Target, a PilZ domain-containing protein from Nitrospirota: MPEGKKVRIRVKTVNCTYVGDFLIPPMRNRVSDAINEEQRLFISLTDVLINDKDKADFVAINKNLIESIAQL

Starting nanobody: QWQLVESGGGLVQAGGSLRLSCTASGFTISNFVMGWYRQTAGNEREWVAFIINSRATIYADSVKGRFTISRDNAKNTVYLQMNSLKPEDTAVYYCAALTVFPGRQRAYWGQGTPVTVSS

The predicted pose of the binder on its target:
């Protein structure tokens, strides 16, 4: 599988802080082709550290809960 | 049906500025991570900036401090303000909407708008 680019970010939400990798997607399809594609309310992080303590391989975060992002 | 239409590209001298616009129809941009990619003459495609919500943006290192992504949800439009332009910024710029799947994300792109920065 080809390796994608990723950006390490700190995401603050109302409830907690996440540090993880935001995967940069490749340009895939024209937008006109996306009629049946799902979802869009979340971002995904990998290699995540939650509140500086708990590790997770993957977290989906509701975009509306995000208060700020810092690139690391 | 869904559309992303970019505009605002053109020819500009190095050190100059351009503002790109991207208007979506058929969907609401605030429901997506929106962003900009660019493709240079050598076929390299690279991300430029994403806006996750009005308070949360990320930028490629090559444009940080020079480019600003923003959105106007009422107009369903995303902007890229490009300042201090350099010849290496010459590319076709694409507006994109991202979708999230478990374990991956996908970018869906518009037609593109060409930008040429002359020395």
């Amino acid at each position: 599988m080809p390796e994608g680019k990723k950006v390490r970010i700190r995401v603050k939400t109302v409830n907690c802080t996440y540090v993880g990798d935001f995967l940069i997607p490749p340009m895939r399809n024209r937008v006109s082709d996306a009629i049946n594609e799902e979802q869009r309310l979340f971002i995904s992080l990998t290699d995540v550290l939650i509140n500086d303590k708990d590790k997770a391989d993957f977290v989906a975060i509701n975009k509306n809960l995000i208060e700020s992002i810092a690139q690391l | 049906q869904w559309q992303l239409v970019e505009s605002g590209g053109g020819l500009v001298q190095a050190g100059g500025s351009l503002r790109l616009s991207c208007t979506a129809s058929g969907f609401t941009i605030s429901n997506f991570v929106m962003g900009w990619y660019r493709q240079t003459a050598g076929n390299e495609r690279e991300w430029v900036a994403f806006i996750i919500n009005s308070r949360a943006t990320i930028y490629a290192d090559s444009v940080k401090g020079r480019f600003t992504i923003s959105r106007d949800n009422a107009k369903n439009t995303v902007y890229l303000q490009m300042n201090s332009l350099k010849p290496e910024d010459t590319a076709v710029y694409y507006c994109a909407a991202l979708t999230v799947f478990p374990g991956r994300q996908r970018a869906y792109w518009g037609q593109g708008t060409p930008v040429t920065v002359s020395s």

The site combines hydrophobic strand residues of the target, including Phe22, Ile24, Ile43 and Ile69, with its loop from Pro25 to Glu37 and its backbone at Lys63 and Ile66. The nanobody's CDR2 lies against the strands and hydrogen-bonds to that backbone, CDR1 reaches target Arg40, and CDR3 and the framework cover the loop. Numbering runs sequentially along each chain, without an antibody scheme, and every replacement is in the binder. All structures and outcomes here are computed, and none has been checked by experiment.

Replacing alanine 56 with valine, threonine 99 with glycine and alanine 107 with valine weakens predicted binding relative to the start. The two alanines originally rest against target Ile69 and Pro25 respectively, while Thr99 has no steady partner. The variant cannot be placed reliably, and no single replacement can be blamed.

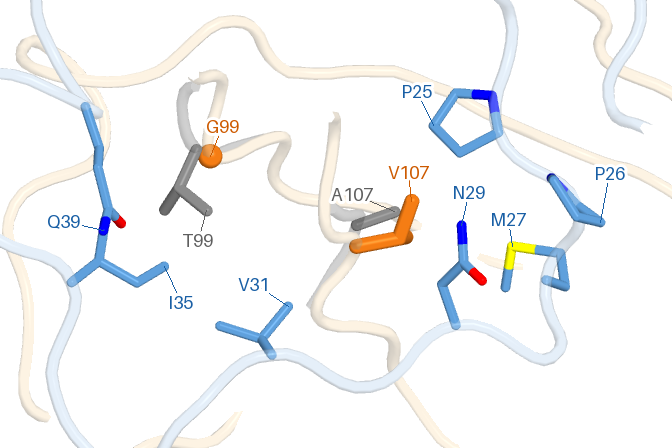
Alanine 107 to valine and threonine 99 to glycine, with old side chains gray, new ones orange and target residues, including Pro25 and Ile35, blue. Throughout, dashed lines are the polar contacts of just the one model drawn; the text goes by what most predictions agree on, which may be fewer bonds.

Isoleucine 58 to glutamine also gives weaker predicted binding than the start. The isoleucine, in CDR2, lies against target Phe22 and Gln71. A polar amide probably suits the aromatic ring less well, though the new pose is uncertain.

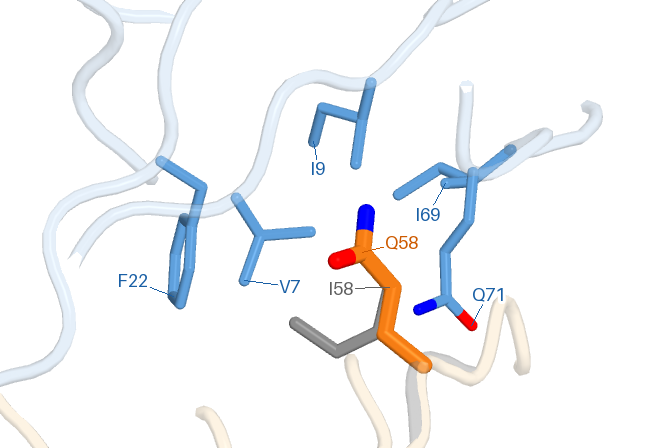
Isoleucine 58 to glutamine, overlaid on the earlier pose beside target Phe22 and Gln71.

With tyrosine 108 to arginine, predicted binding is weaker. This CDR3 ring covers target Asn29 and Val31, which a flexible, charged chain may do poorly. No dependable pose emerges to confirm this.

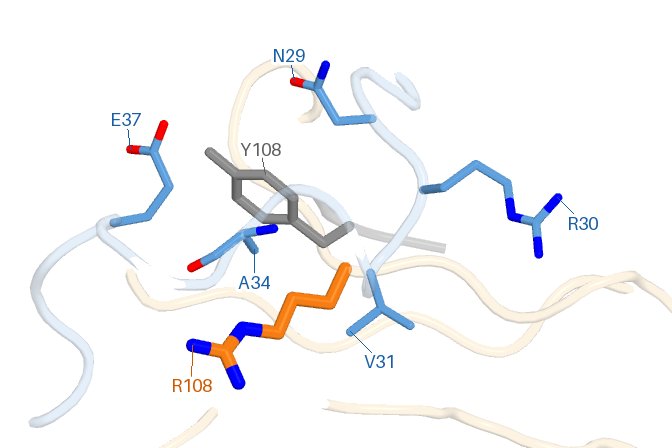
Tyrosine 108 to arginine, overlaid on the earlier pose beside target Asn29 and Val31.

Phenylalanine 32 to tryptophan, valine 33 to tyrosine and valine 100 to serine together weaken predicted binding. Beforehand, Phe32 meets target Arg40, Val33 meets target Lys63, and Val100 meets target Phe42 and Ile43. Crowding in CDR1 or lost hydrophobic contact in CDR3 could be responsible, but the new contacts are unresolved.

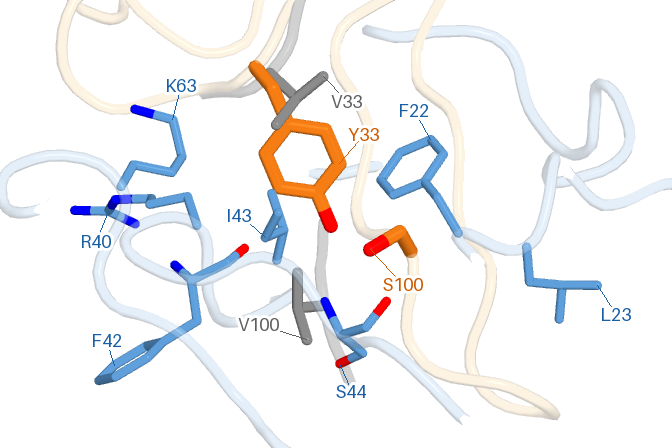
Valine 100 to serine and valine 33 to tyrosine, overlaid on the earlier pose with target Phe42, Ile43 and Lys63.

Phenylalanine 32 to tyrosine, threonine 99 to serine and glutamine 105 to proline together strengthen predicted binding, and this design becomes the running best. Tyr32 keeps target Arg40, and both it and Ser99 now reach target Ile35. Pro105 sits against target Leu23 and Pro25, giving up glutamine's contact with target Phe22 and its hydrogen bond to the Leu23 backbone. Better coverage of the hydrophobic Ile35 may outweigh those losses.

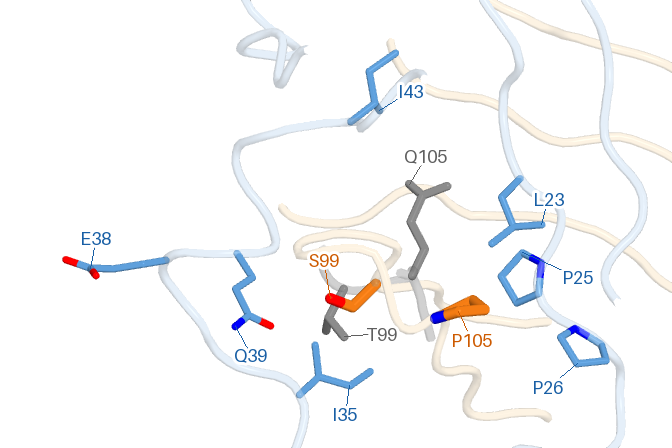
Glutamine 105 to proline and threonine 99 to serine, with target Leu23, Pro25 and Ile35.

Adding isoleucine 29 to valine, valine 33 to isoleucine and valine 100 to phenylalanine makes predicted binding stronger, and all three join the running best. Position 29 has no steady contact either way, while Ile33 firms up a marginal contact with target Lys63. Phe100 keeps target Phe22 and Pro25 and gains Met27, at the expense of target Ile43 and a backbone hydrogen bond to Ser44. The larger nonpolar side chains plausibly fill the interface better, though neither is added alone.

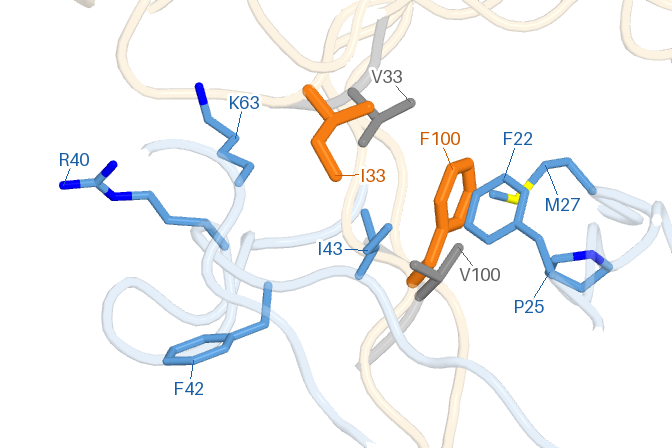
Valine 100 to phenylalanine and valine 33 to isoleucine, with target Phe22, Met27 and Lys63.

Alanine 97 to tyrosine leaves predicted binding weaker than the new running best. Alanine only grazes target Ile35, whereas tyrosine presses against it and hydrogen-bonds to its backbone. However, the pose shifts, and hydrogen bonds from binder Asn31 to target Arg40 and binder Tyr32 to target Glu37 disappear. Making room for the ring seems to cost more than it returns.

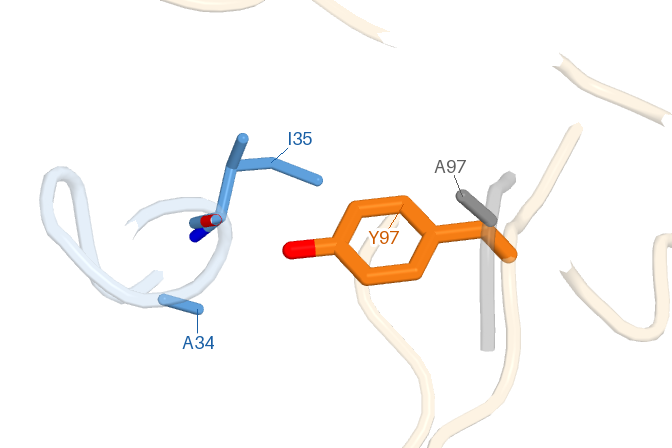
Alanine 97 to tyrosine, with target Ala34 and Ile35.

Combining serine 30 to arginine, asparagine 53 to arginine and phenylalanine 100 to tyrosine makes predicted binding much weaker. In the running best, Ser30 and Asn53 both hydrogen-bond to target Lys63, and Phe100 occupies a nonpolar patch. Two arginines near a lysine could be repelled, but without a trustworthy pose this is conjecture.

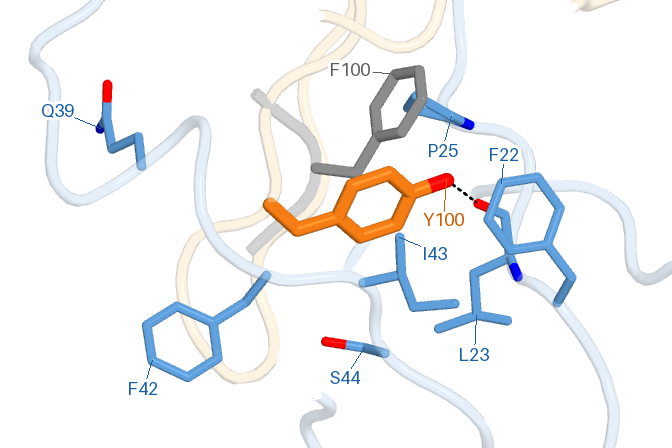
Phenylalanine 100 to tyrosine, with target Phe22 and Pro25.

With serine 99 to threonine, phenylalanine 101 to valine and proline 105 to glutamine, predicted binding is weaker. Position 99 loses target Ile35, and position 101 trades target Gln39 and Phe42 for a backbone hydrogen bond to Ser44. Gln105 bonds to the target backbone at Leu23 and Ser44 but lacks proline's contact with Met27. The pose shifts, and the new hydrogen bonds apparently fail to compensate.

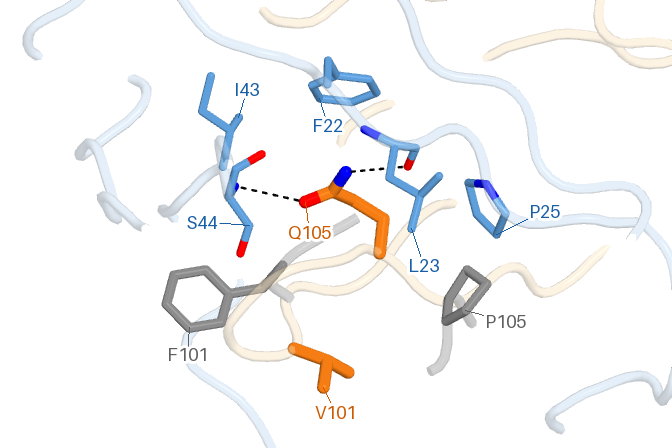
Proline 105 to glutamine and phenylalanine 101 to valine near target Leu23 and Ser44, with the old binder overlaid on the new pose.

Arginine 55 to asparagine weakens predicted binding. The CDR2 arginine hydrogen-bonds to the backbone of target Ile66 and lies along Glu67. Asparagine merely brushes that strand, suggesting that length, and perhaps positive charge, helps here.

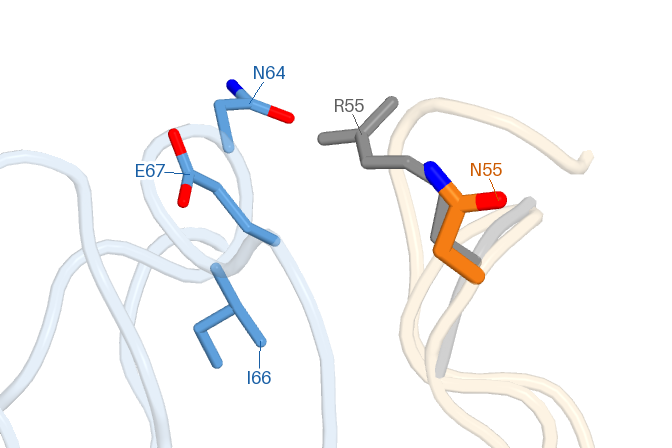
Arginine 55 to asparagine, with target Ile66 and Glu67.

A design carrying leucine 98 to isoleucine, phenylalanine 101 to threonine and arginine 106 to lysine has weaker predicted binding. Position 98 stays marginal, while Thr101 loses target Phe42 and scarcely reaches Gln39. Position 106 moves from target Asp33 to Val31, a less natural partner for a positive side chain, though the effects cannot be separated.

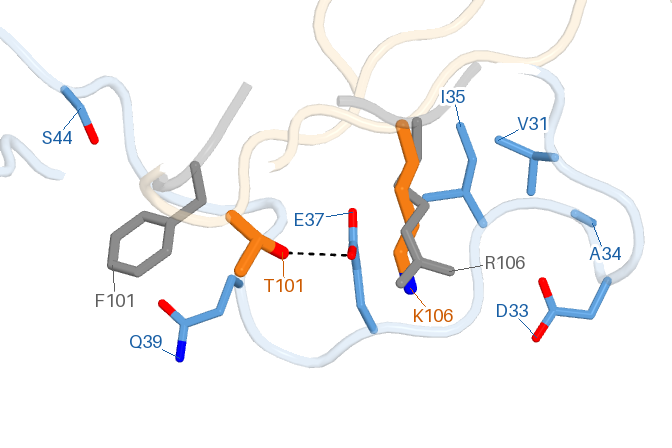
Arginine 106 to lysine and phenylalanine 101 to threonine, with target Val31, Asp33 and Gln39.

Isoleucine 52 to glycine sharply weakens predicted binding. The isoleucine contacts target Ile43 and Lys63, and its backbone hydrogen-bonds to the latter. Glycine removes the side chain and may loosen CDR2, which would explain why no reliable pose is found.

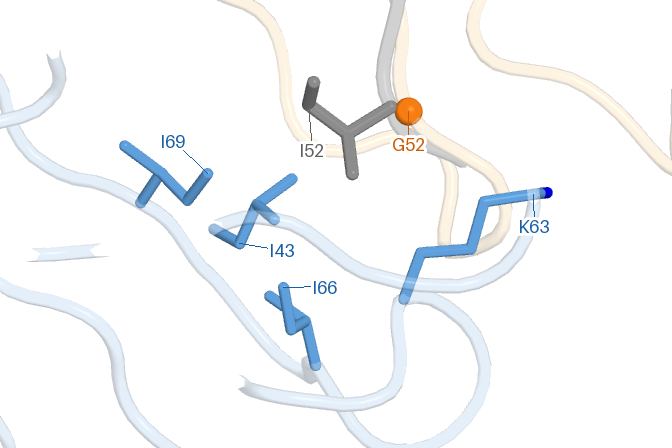
Isoleucine 52 to glycine, overlaid on the earlier pose beside target Ile43 and Lys63.

After asparagine 53 to leucine, predicted binding is much weaker. The amide hydrogen-bonds to the target backbone at Lys63 and Ile66. Leucine is similar in size and still touches both, but its side chain cannot form those bonds, and binder Arg55 loses its own bond to target Ile66. The position appears to need polar chemistry as well as fit.

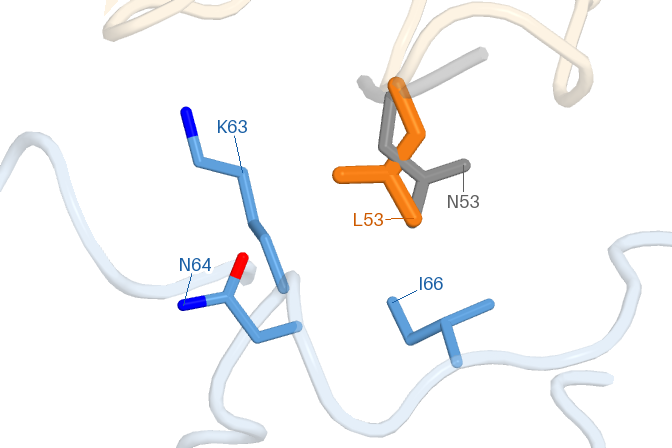
Asparagine 53 to leucine, with target Lys63 and Ile66.

Asparagine 53 to glycine, alanine 56 to glycine and tyrosine 108 to tryptophan also yield far weaker predicted binding. Gly53 has no steady contact, Gly56 all but loses target Ile69, and position 108 moves from target Ser32 to Val31. Loss of the asparagine's hydrogen bonds is a likely contributor, given the leucine result.

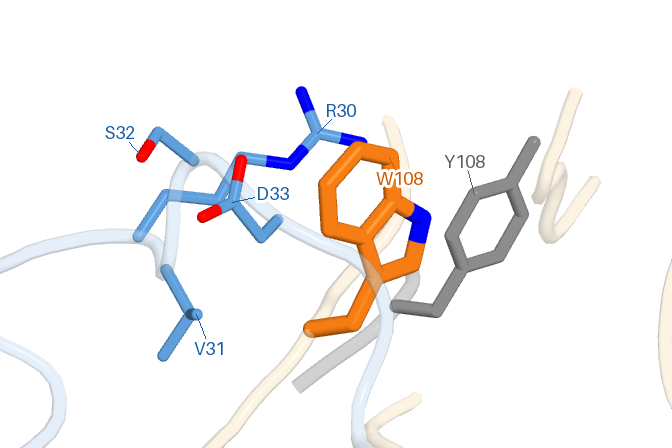
Tyrosine 108 to tryptophan, with target Val31 and Ser32.

With isoleucine 52 to leucine, tyrosine 59 to proline and phenylalanine 100 to glutamine, predicted binding is far weaker. In a shifted pose, Leu52 and Pro59 retain their backbone hydrogen bonds to target Lys63 and Gln71. Gln100 leaves target Phe22, Pro25 and Met27 for Ile43, Ser44 and a bond to the Leu23 backbone. Losing the ring from that nonpolar patch may matter, as may the reshaped CDR2.

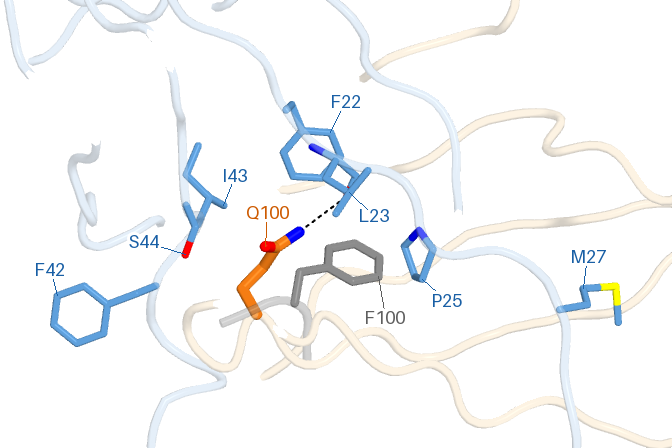
Phenylalanine 100 to glutamine, with target Phe22, Leu23, Pro25 and Met27.

Isoleucine 33 to serine gives weaker predicted binding. Isoleucine rests on target Lys63, probably along its hydrocarbon stem, which the short, polar serine hardly reaches. Binder Phe101 also loses target Phe42.

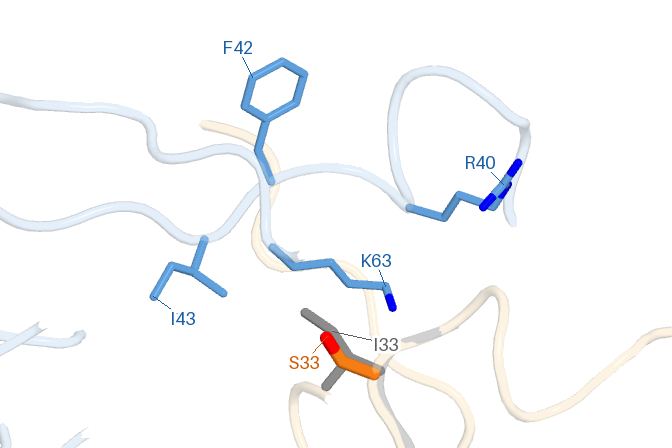
Isoleucine 33 to serine, with target Phe42 and Lys63.

Isoleucine 58 to arginine, tyrosine 59 to alanine and arginine 106 to glutamine greatly weaken predicted binding. In the running best, Ile58 touches target Phe22, Ile69 and Gln71, the Tyr59 backbone bonds to target Gln71, and Arg106 meets target Asp33. The variant's placement is uncertain, but as with glutamine earlier, a polar residue at 58 may be ill suited.

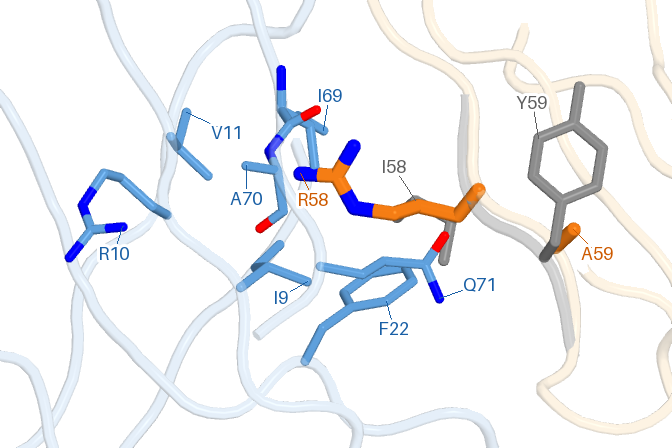
Isoleucine 58 to arginine and tyrosine 59 to alanine, overlaid on the earlier pose with target Phe22, Ile69 and Gln71.

Phenylalanine 101 to alanine makes predicted binding much stronger and is carried forward. Alanine keeps target Gln39 but gives up Phe42. Elsewhere, binder Trp2 gains target Ala34, binder Leu98 gains target Met27, and binder Tyr32 switches its hydrogen bond from target Glu37 to the Ile35 backbone. Binder Arg106 and Ala107 release target Asp33. The local contact does not explain the gain, but removing the ring may let CDR3 settle better against the target loop.

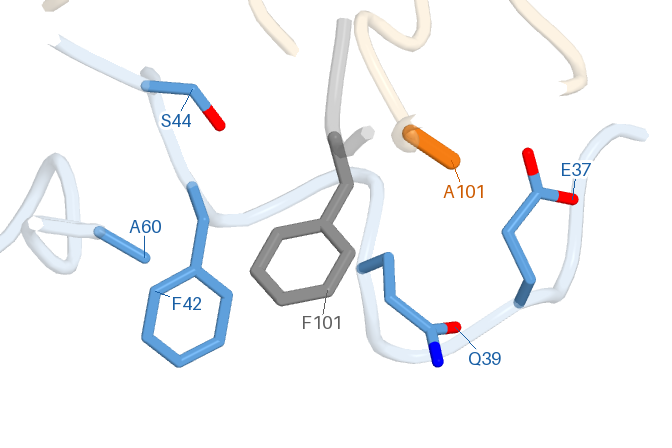
Phenylalanine 101 to alanine, with target Gln39 and Phe42.

That design is the overall best, with a confidently modelled interface and much stronger predicted binding than the start. It carries Val29, Tyr32, Ile33, Ser99, Phe100, Ala101 and Pro105.

Final nanobody: QWQLVESGGGLVQAGGSLRLSCTASGFTVSNYIMGWYRQTAGNEREWVAFIINSRATIYADSVKGRFTISRDNAKNTVYLQMNSLKPEDTAVYYCAALSFAPGRPRAYWGQGTPVTVSS

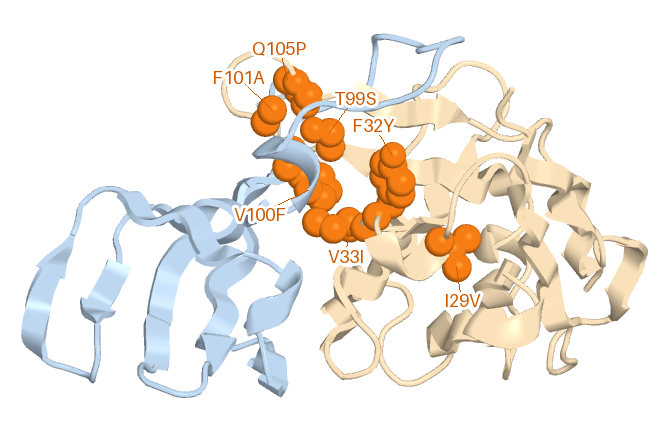
The final complex, with the target pale blue, the binder pale orange and side chains that differ from the start as orange spheres.

For this target, the predictions favor preserving CDR2. That means hydrophobic Ile52 and Ile58 against the target's strands, the Asn53 amide against its backbone at Lys63 and Ile66, and a long Arg55 beside its Glu67. Single replacements support each of these, as they do nonpolar Ile33 against target Lys63 and Tyr108 over the target loop.

In CDR3, the predictions favor Phe100 and Pro105 over target Pro25 and Met27, along with Ser99 and, in CDR1, Tyr32, although these arrive only in combinations. Alanine is preferred at 101, where valine and threonine are tried only alongside other replacements. The predictions argue against glycine at 52, loss of the amide at 53, polar side chains at 33 or 58, and a bulky ring at 97. Extra hydrogen bonds deserve caution when they come with a shifted pose.